Interviewer: Which surface of the target does this nanobody cover?

Designer: A patch of helix, strand and loop on the NGG1p interacting factor NIF3 from an unclassified Micavibrio, with both charged and nonpolar side chains.

Interviewer: The target sequence is: MQLVECYRIVTFVPNRDLEALVKAVCDSGLLDYGHYGDVLWFSSEGTGQFKPLSGANPAIGSVGQRERVAENRIEFSIVKDEAKLDELLKVVTTAHPYEEPAIHISNTRETRSAVQ

The starting nanobody is: QVQLQESGGGLVQAGGSLRLSCAASGGAFSSYDMAWFRQAPGKAREFAAGITGSRGTTDYEDSVKGRFTISRDNAKNTMYLQMNSLKPEDTAVYYCAAAAVPYKRGHLREEDINYWGKGTQVTVSS

Computed backbone of the complex, before any changes:
């Protein structure tokens, strides 16, 4: 059993855009896990929440309200390589329907079968 | 809490013009992507025109392109639809619509919409 250093990527997308985003990320060729390719996980529909901070001046207050939207969580890993991360992030931001999607990046270790 | 109120609908002869308005309250209008949808008698409600909040990017359904112009005035929390060269097939209830999540494009689908107005009737006579 070997441990390999990876980035774990999480983002959120409306269900109607899920398949297009999954396809784009898989087509990058970066989602290998041992002897399997195109490896990712996605949820059933959940709820994202945010409040727009419009109106320019925080001291005056915000005119926005808390918004809730239906979204699916998508997770996958790539090897810990900055060039591949940059490539992957361009793929995600290009394919994602949102102007400013939330994309979370964490350092992880993943198991692999030992070479013998 | 977010309320959208349409106005400016009515009866007009073919070839004529109308300007629809949508007044928004109870939210951060400038952050919303806005759209007009329309529902002709016996038909599904369909996208007609959209405009993003961030950059003002517009999109139009092919049948209205060149005849309809969507615009917004963030200072007045109001969106407009200028409809020129009206045809009988433009007869529909027109709905103001808002999406809370900023999208890259002006084209919105019904499932993207978080807030709907009550609609205003536009009737184009031959």

How should we read the comparisons?

Designer: Structures and outcomes alike are computed, not measured, so each verdict on binding is a prediction from a modelled interface. Each step edits the reference, the best nanobody so far. Numbering runs sequentially along each chain, without an antibody scheme.

Interviewer: The first step combines p.Val101Phe, p.Arg109Leu and p.Asp112Asn in CDR3. What happens?

Designer: Predicted binding is far weaker. In the reference, binder Val101 sits against target Phe50, Val69 and Tyr98, while binder Arg109 and Asp112 form salt bridges with target Asp17 and Arg16, respectively. Added bulk or lost charges could be responsible, but the variant has no reliable pose to inspect.

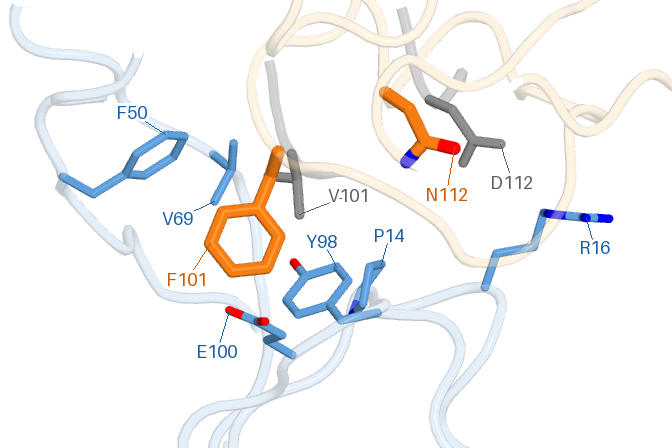
Edits p.Val101Phe and p.Asp112Asn, with old side chains gray, new ones orange, and target residues including Arg16, Phe50, Val69 and Tyr98 blue. Dashes in these pictures mark polar contacts in a single prediction; the discussion ignores those that don't recur across predictions.

Interviewer: What about p.Ser31Arg in CDR1, with p.Ala100Ser, p.Lys104Arg and p.Asn114His in CDR3?

Designer: That is a far poorer predicted binder, and its placement is uncertain. The original Lys104 hydrogen-bonds to the backbone of target Thr93, Thr94 and His96. Binder Ser31 rests on target Pro52 and Ala100 on target Glu67, while Asn114 only grazes the surface. No single edit can be blamed here.

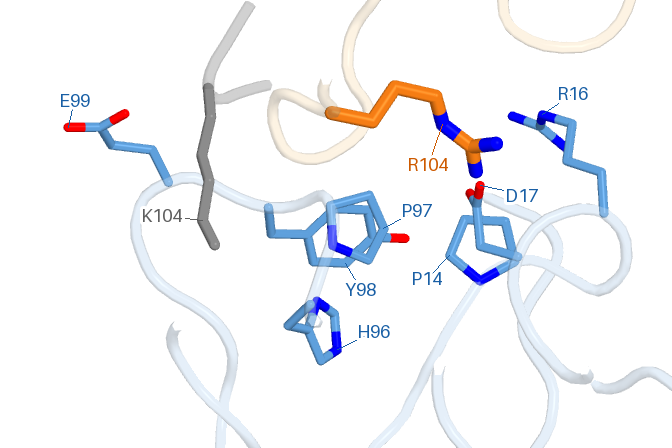
Edit p.Lys104Arg, laid onto the earlier design's pose, with target His96, Pro97 and Tyr98.

Interviewer: And p.Tyr103Val alone, in CDR3?

Designer: It is predicted to bind more weakly. Binder Tyr103 hydrogen-bonds to target Arg16 and lies against target Pro97 and Tyr98. Valine's contacts are unresolved, but its short, branched side chain may not reach that nonpolar surface.

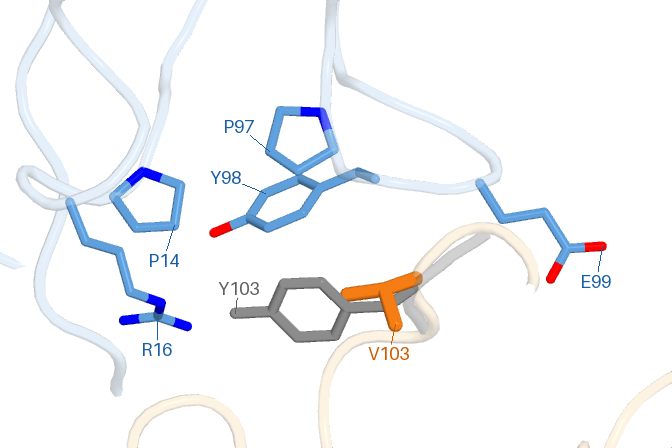
Edit p.Tyr103Val with target Arg16, Pro97 and Tyr98.

Interviewer: How do p.Ala28Tyr and p.Ser31Val in CDR1 fare with p.Lys104Ile and p.Asp112Glu?

Designer: They make a much poorer predicted binder, with no dependable pose. Binder Ala28 only brushes the target around Pro52 and Val63, and tyrosine needs much more room. Glutamate keeps the charge facing target Arg16, but isoleucine cannot make lysine's side-chain hydrogen bonds, which is one plausible cost.

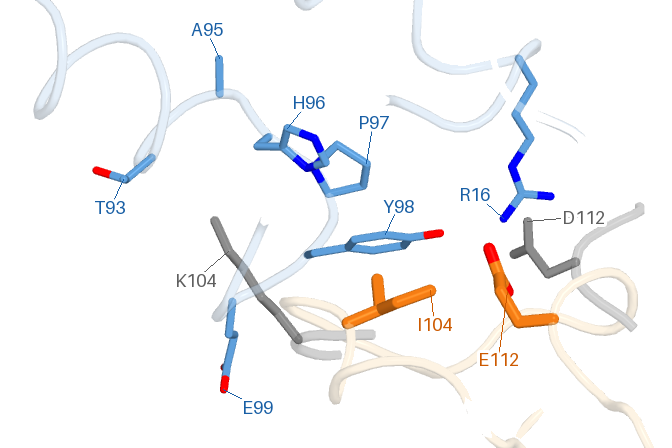
Edits p.Lys104Ile and p.Asp112Glu with target Arg16, Thr93, His96 and Tyr98.

Interviewer: What does p.Lys104Arg do by itself?

Designer: It weakens predicted binding greatly, despite keeping the charge. Lysine's compact ammonium group donates hydrogen bonds to the backbone carbonyls where a target helix ends. The variant cannot be placed reliably, but arginine's broad, flat tip probably fits that arrangement badly.

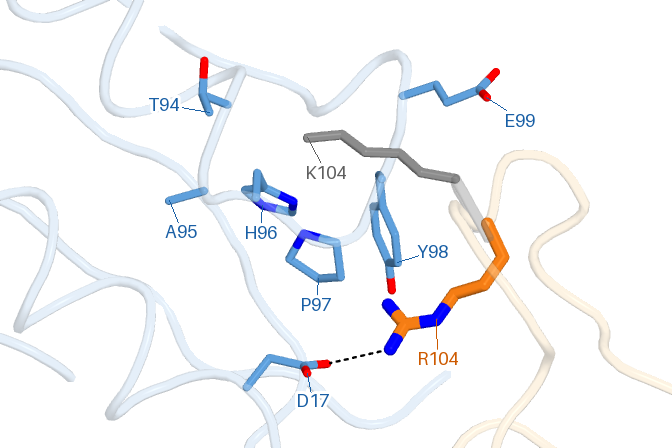
Edit p.Lys104Arg with target Thr94, Ala95, His96 and Pro97.

Interviewer: And reversing the charge, with p.Lys104Glu?

Designer: This variant is also predicted to bind far more weakly than the reference. Its contacts are uncertain, but a carboxylate cannot donate those hydrogen bonds and would likely be repelled by the target's carbonyl oxygens.

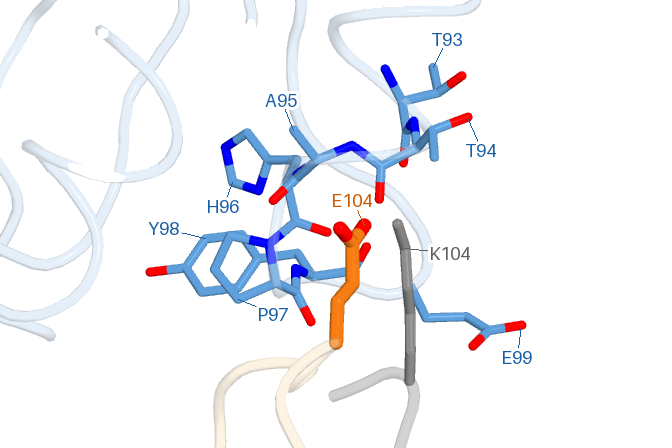
Edit p.Lys104Glu, overlaid on the earlier pose, with target Thr93, Thr94 and His96.

Interviewer: What comes of p.Pro102Val, in the same loop?

Designer: A far poorer predicted binder. Binder Pro102 makes a backbone-to-backbone hydrogen bond with target Glu99, which valine could in principle keep. No trustworthy pose emerges, and the contacts don't explain the loss.

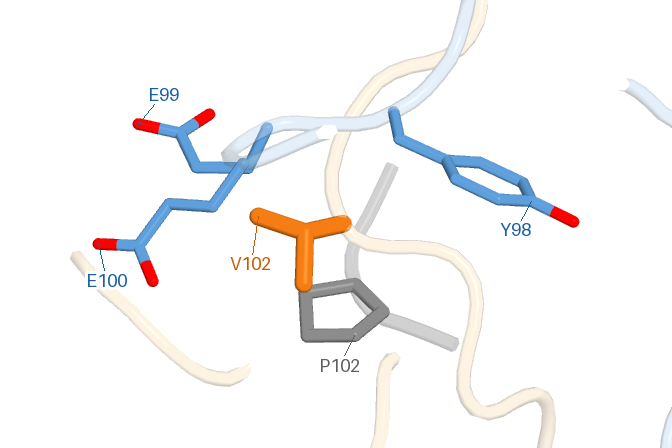
Edit p.Pro102Val, overlaid on the earlier pose, with target Tyr98, Glu99 and Glu100.

Interviewer: Suppose p.Ala28Gln, p.Lys104Leu and p.Glu111Gln come together?

Designer: Predicted binding falls sharply, and no clear pose remains. Binder Glu111, in CDR3, meets target Arg16 through packing and a backbone hydrogen bond, which glutamine might preserve. Leucine's lack of an ammonium group is the likelier problem, judging from the single edits at 104.

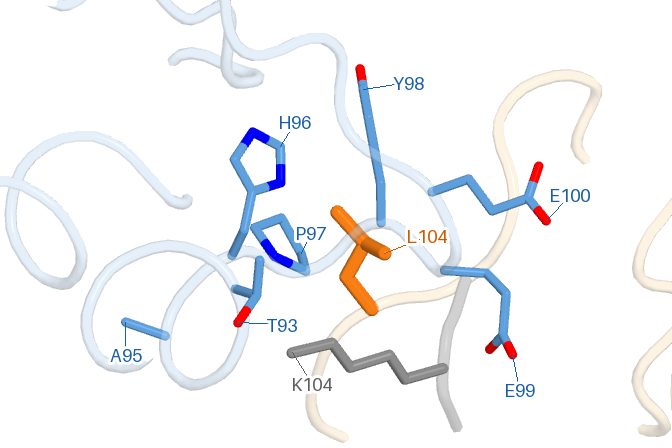
Edit p.Lys104Leu, laid onto the earlier pose, with target Thr93, His96 and Pro97.

Interviewer: And p.Pro102Gly, p.Tyr103Leu and p.Arg109Gly?

Designer: That variant is predicted to bind much more weakly, so the starting design remains the reference. The edits remove side chains that bond to target Arg16 and Asp17, and the glycines may loosen CDR3. Without a settled pose, both explanations are tentative.

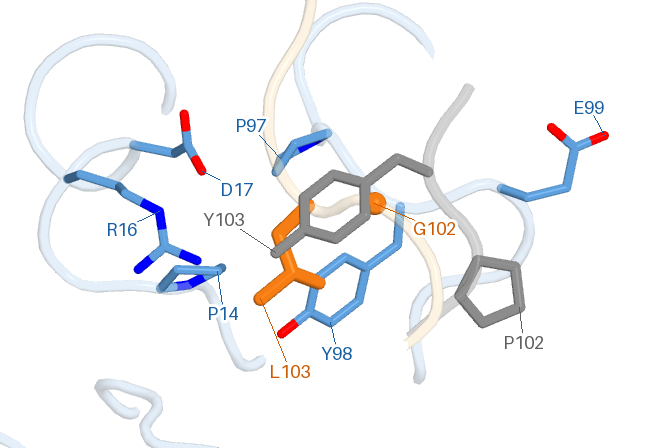
Edits p.Tyr103Leu and p.Pro102Gly, overlaid on the earlier pose, with target Arg16, Pro97, Tyr98 and Glu99.

Interviewer: What about p.Pro102Lys alone?

Designer: It is a better predicted binder and becomes the reference. Lysine keeps the backbone hydrogen bond to target Glu99 and adds no contact, so the contacts leave the gain unexplained. A positive charge near that glutamate might help, though no salt bridge appears.

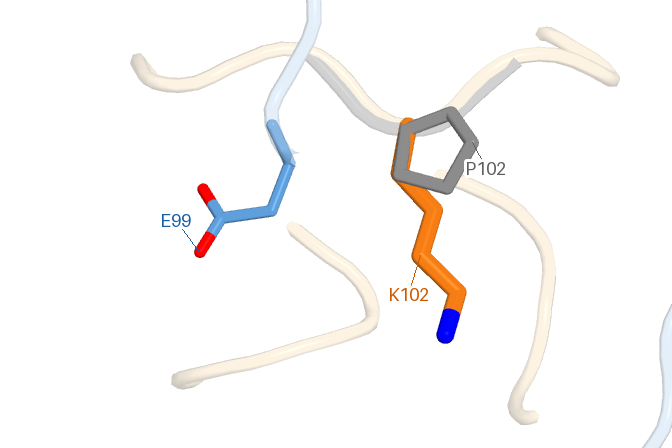
Edit p.Pro102Lys with target Glu99.

Interviewer: From there, how does CDR3 take p.Lys102Val, p.Tyr103Met, p.Arg105Ser and p.Arg109Tyr?

Designer: The result is predicted to bind more tightly, and all four edits carry forward. Binder Val102 keeps the backbone bond and now also packs against target Glu99. Met103 gives up tyrosine's hydrogen bond but still covers target Pro97 and Tyr98. Tyr109 lies against target Arg16, losing the salt bridge to target Asp17 but removing a close pairing of positive charges. Binder position 105 has no lasting contact before or after.

Elsewhere, binder Ser31 gains a hydrogen bond to the backbone of target Leu53 and CDR1 gains packing, while binder Glu111 and Tyr115 lose some contact. No edit earns the credit alone. Valine at 102 fared badly in the starting design, so its effect seems to depend on its neighbours.

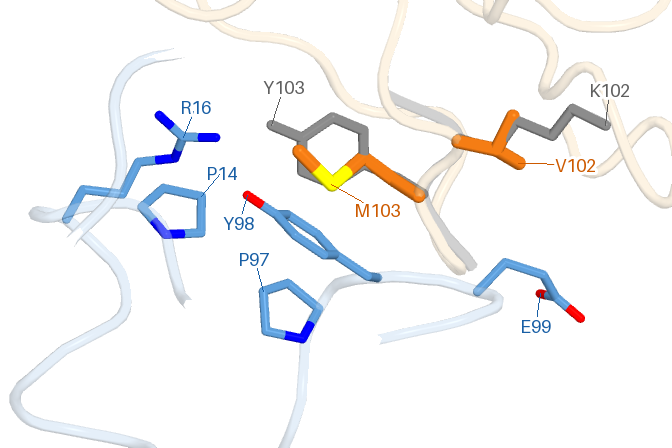
Edits p.Tyr103Met and p.Lys102Val with target Arg16, Pro97, Tyr98 and Glu99.

Interviewer: What if p.Tyr109Arg restores the original residue there?

Designer: Predicted binding becomes far weaker, with no secure pose. Target Arg16 presumably prefers a neutral ring beside it to another positive charge. Earlier references tolerate arginine here, but with this version of CDR3, tyrosine is strongly favored over it.

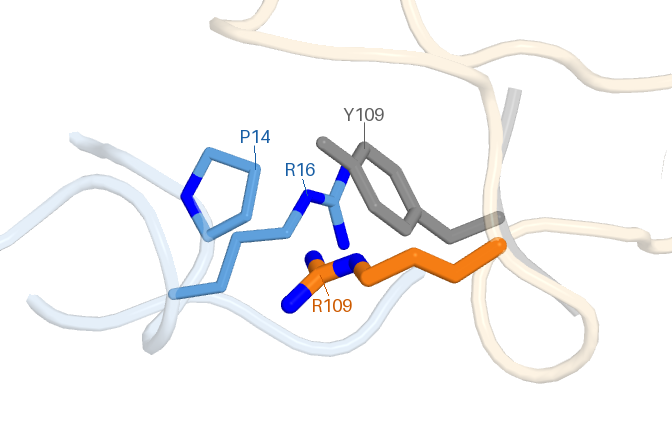
Edit p.Tyr109Arg, laid onto the earlier pose, with target Pro14 and Arg16.

Interviewer: How about p.Ser31Arg, p.Ala100Pro and p.Tyr109Thr?

Designer: This is a much poorer predicted binder, whose contacts cannot be assigned. Arginine may disrupt serine's bond to target Leu53. Proline constrains the backbone where alanine nestles against target Phe50 and Glu67, and threonine offers target Arg16 less surface. Any of these could contribute.

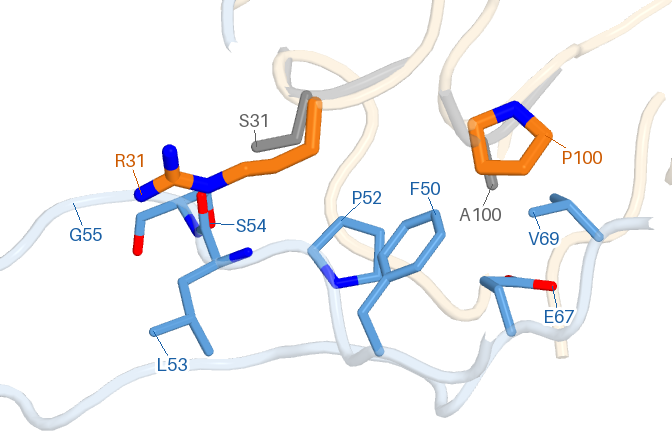
Edits p.Ser31Arg and p.Ala100Pro, overlaid on the earlier pose, with target Phe50, Leu53 and Glu67.

Interviewer: And the step with p.Ser31Gly, p.Tyr109Phe, p.Asp112Ile and p.Tyr115Gln?

Designer: It is predicted to bind far more weakly. Binder Phe109 still rests on target Arg16, but Ile112 loses the salt bridge to that residue, and Gly31 loses the bond to target Leu53. In CDR3, Gln115 merely skims target Gln65, whereas tyrosine packs against and hydrogen-bonds to target Glu67. CDR1 also sheds packing. Together these losses apparently outweigh new packing by binder Asn114 against target Glu67.

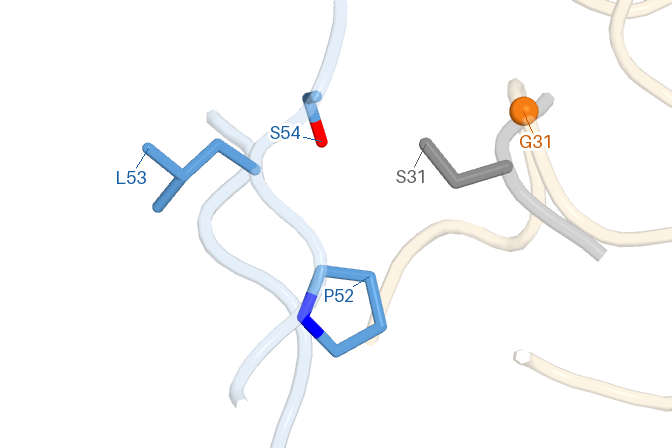
Edit p.Ser31Gly with target Pro52, Leu53 and Ser54.

Interviewer: What follows from p.Ala28Asp, p.Ser54Ile and p.Asp112Tyr, one in each CDR?

Designer: A better predicted binder, which becomes the reference. Binder position 28 trades packing against target Ser54 for a backbone-to-backbone hydrogen bond with target Val63. The binder's own Ser54 touches target Glu99, whereas Ile54 has no consistent partner. Tyr112 gives up the salt bridge but packs against target Pro14 and Arg16 and hydrogen-bonds to target Asp17, while binder Glu111 regains packing against target Arg16. A ring with a hydroxyl plausibly suits that mixed patch, though its contribution isn't isolated.

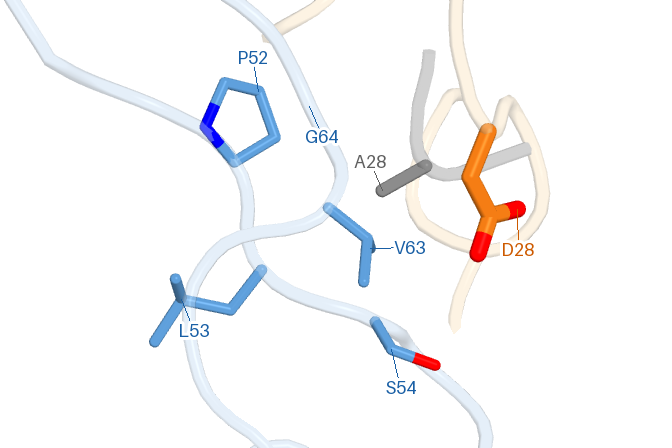
Edit p.Ala28Asp with target Pro52, Ser54, Val63 and Gly64.

Interviewer: And p.Tyr32Ile in CDR1, with p.Val101Ile, p.Tyr109Phe and p.Tyr115Leu?

Designer: Predicted binding is much weaker. Binder Ile101 and Phe109 keep their partners. Ile32 retains target Pro52 but loses target Glu67, and Leu115 loses tyrosine's hydrogen bonds to target Gln65 and Glu67, along with its packing. Bonds from binder Ser31 and Asn114 to the target backbone also disappear. Losing the tyrosines around target Glu67 is the likeliest cause, though neither is edited alone.

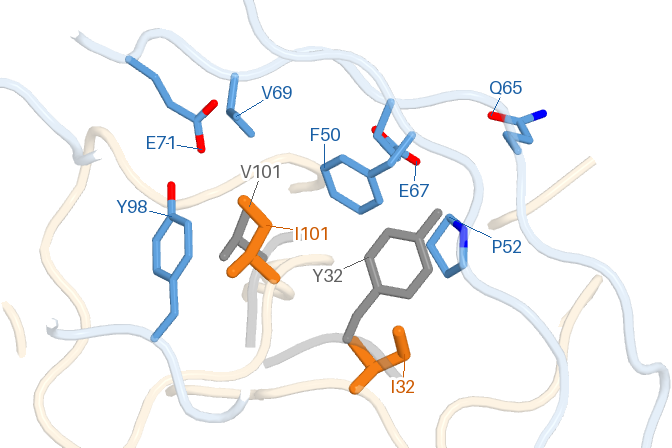
Edits p.Val101Ile and p.Tyr32Ile with target Phe50, Pro52, Glu67 and Val69.

Interviewer: Which design comes out best overall?

Designer: The reference from step fifteen, a far better predicted binder than the start, with a confidently modelled interface. Relative to the start, it carries p.Ala28Asp, p.Ser54Ile, p.Pro102Val, p.Tyr103Met, p.Arg105Ser, p.Arg109Tyr and p.Asp112Tyr.

Its sequence is: QVQLQESGGGLVQAGGSLRLSCAASGGDFSSYDMAWFRQAPGKAREFAAGITGIRGTTDYEDSVKGRFTISRDNAKNTMYLQMNSLKPEDTAVYYCAAAAVVMKSGHLYEEYINYWGKGTQVTVSS

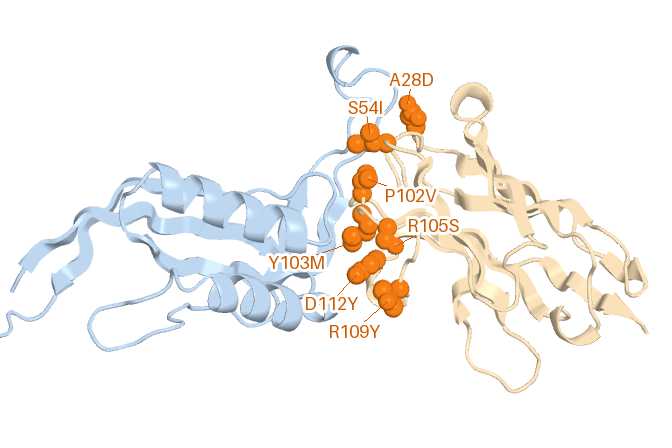
The whole final complex, with the target pale blue, the binder pale orange and side chains that differ from the start as orange spheres.

Interviewer: So what does this target want from a binder?

Designer: The predictions favor lysine at binder position 104, bonding to the backbone of target Thr93, Thr94 and His96. Beside it they favor a nonpolar stretch: alanine at 100 and valine at 101 against target Phe50, and a long side chain such as methionine at 103 over target Pro97 and Tyr98. Position 102 supplies a backbone bond to target Glu99, and its preferred side chain depends on context. Binder Arg55 forms a salt bridge with that same glutamate.

Around target Arg16, the favored arrangement is binder Tyr109 and Tyr112, with Glu111 supplying the opposite charge. Binder Tyr32 and Tyr115 hold target Glu67, and a small, polar Ser31 reaches the target backbone, although support for those three comes only from combined edits.

The predictions most clearly disfavor replacing binder Lys104, even with arginine, and restoring arginine at 109 in the remodelled loop. They also argue against shortening 103 to valine and, less directly, against removing the tyrosines that face target Glu67.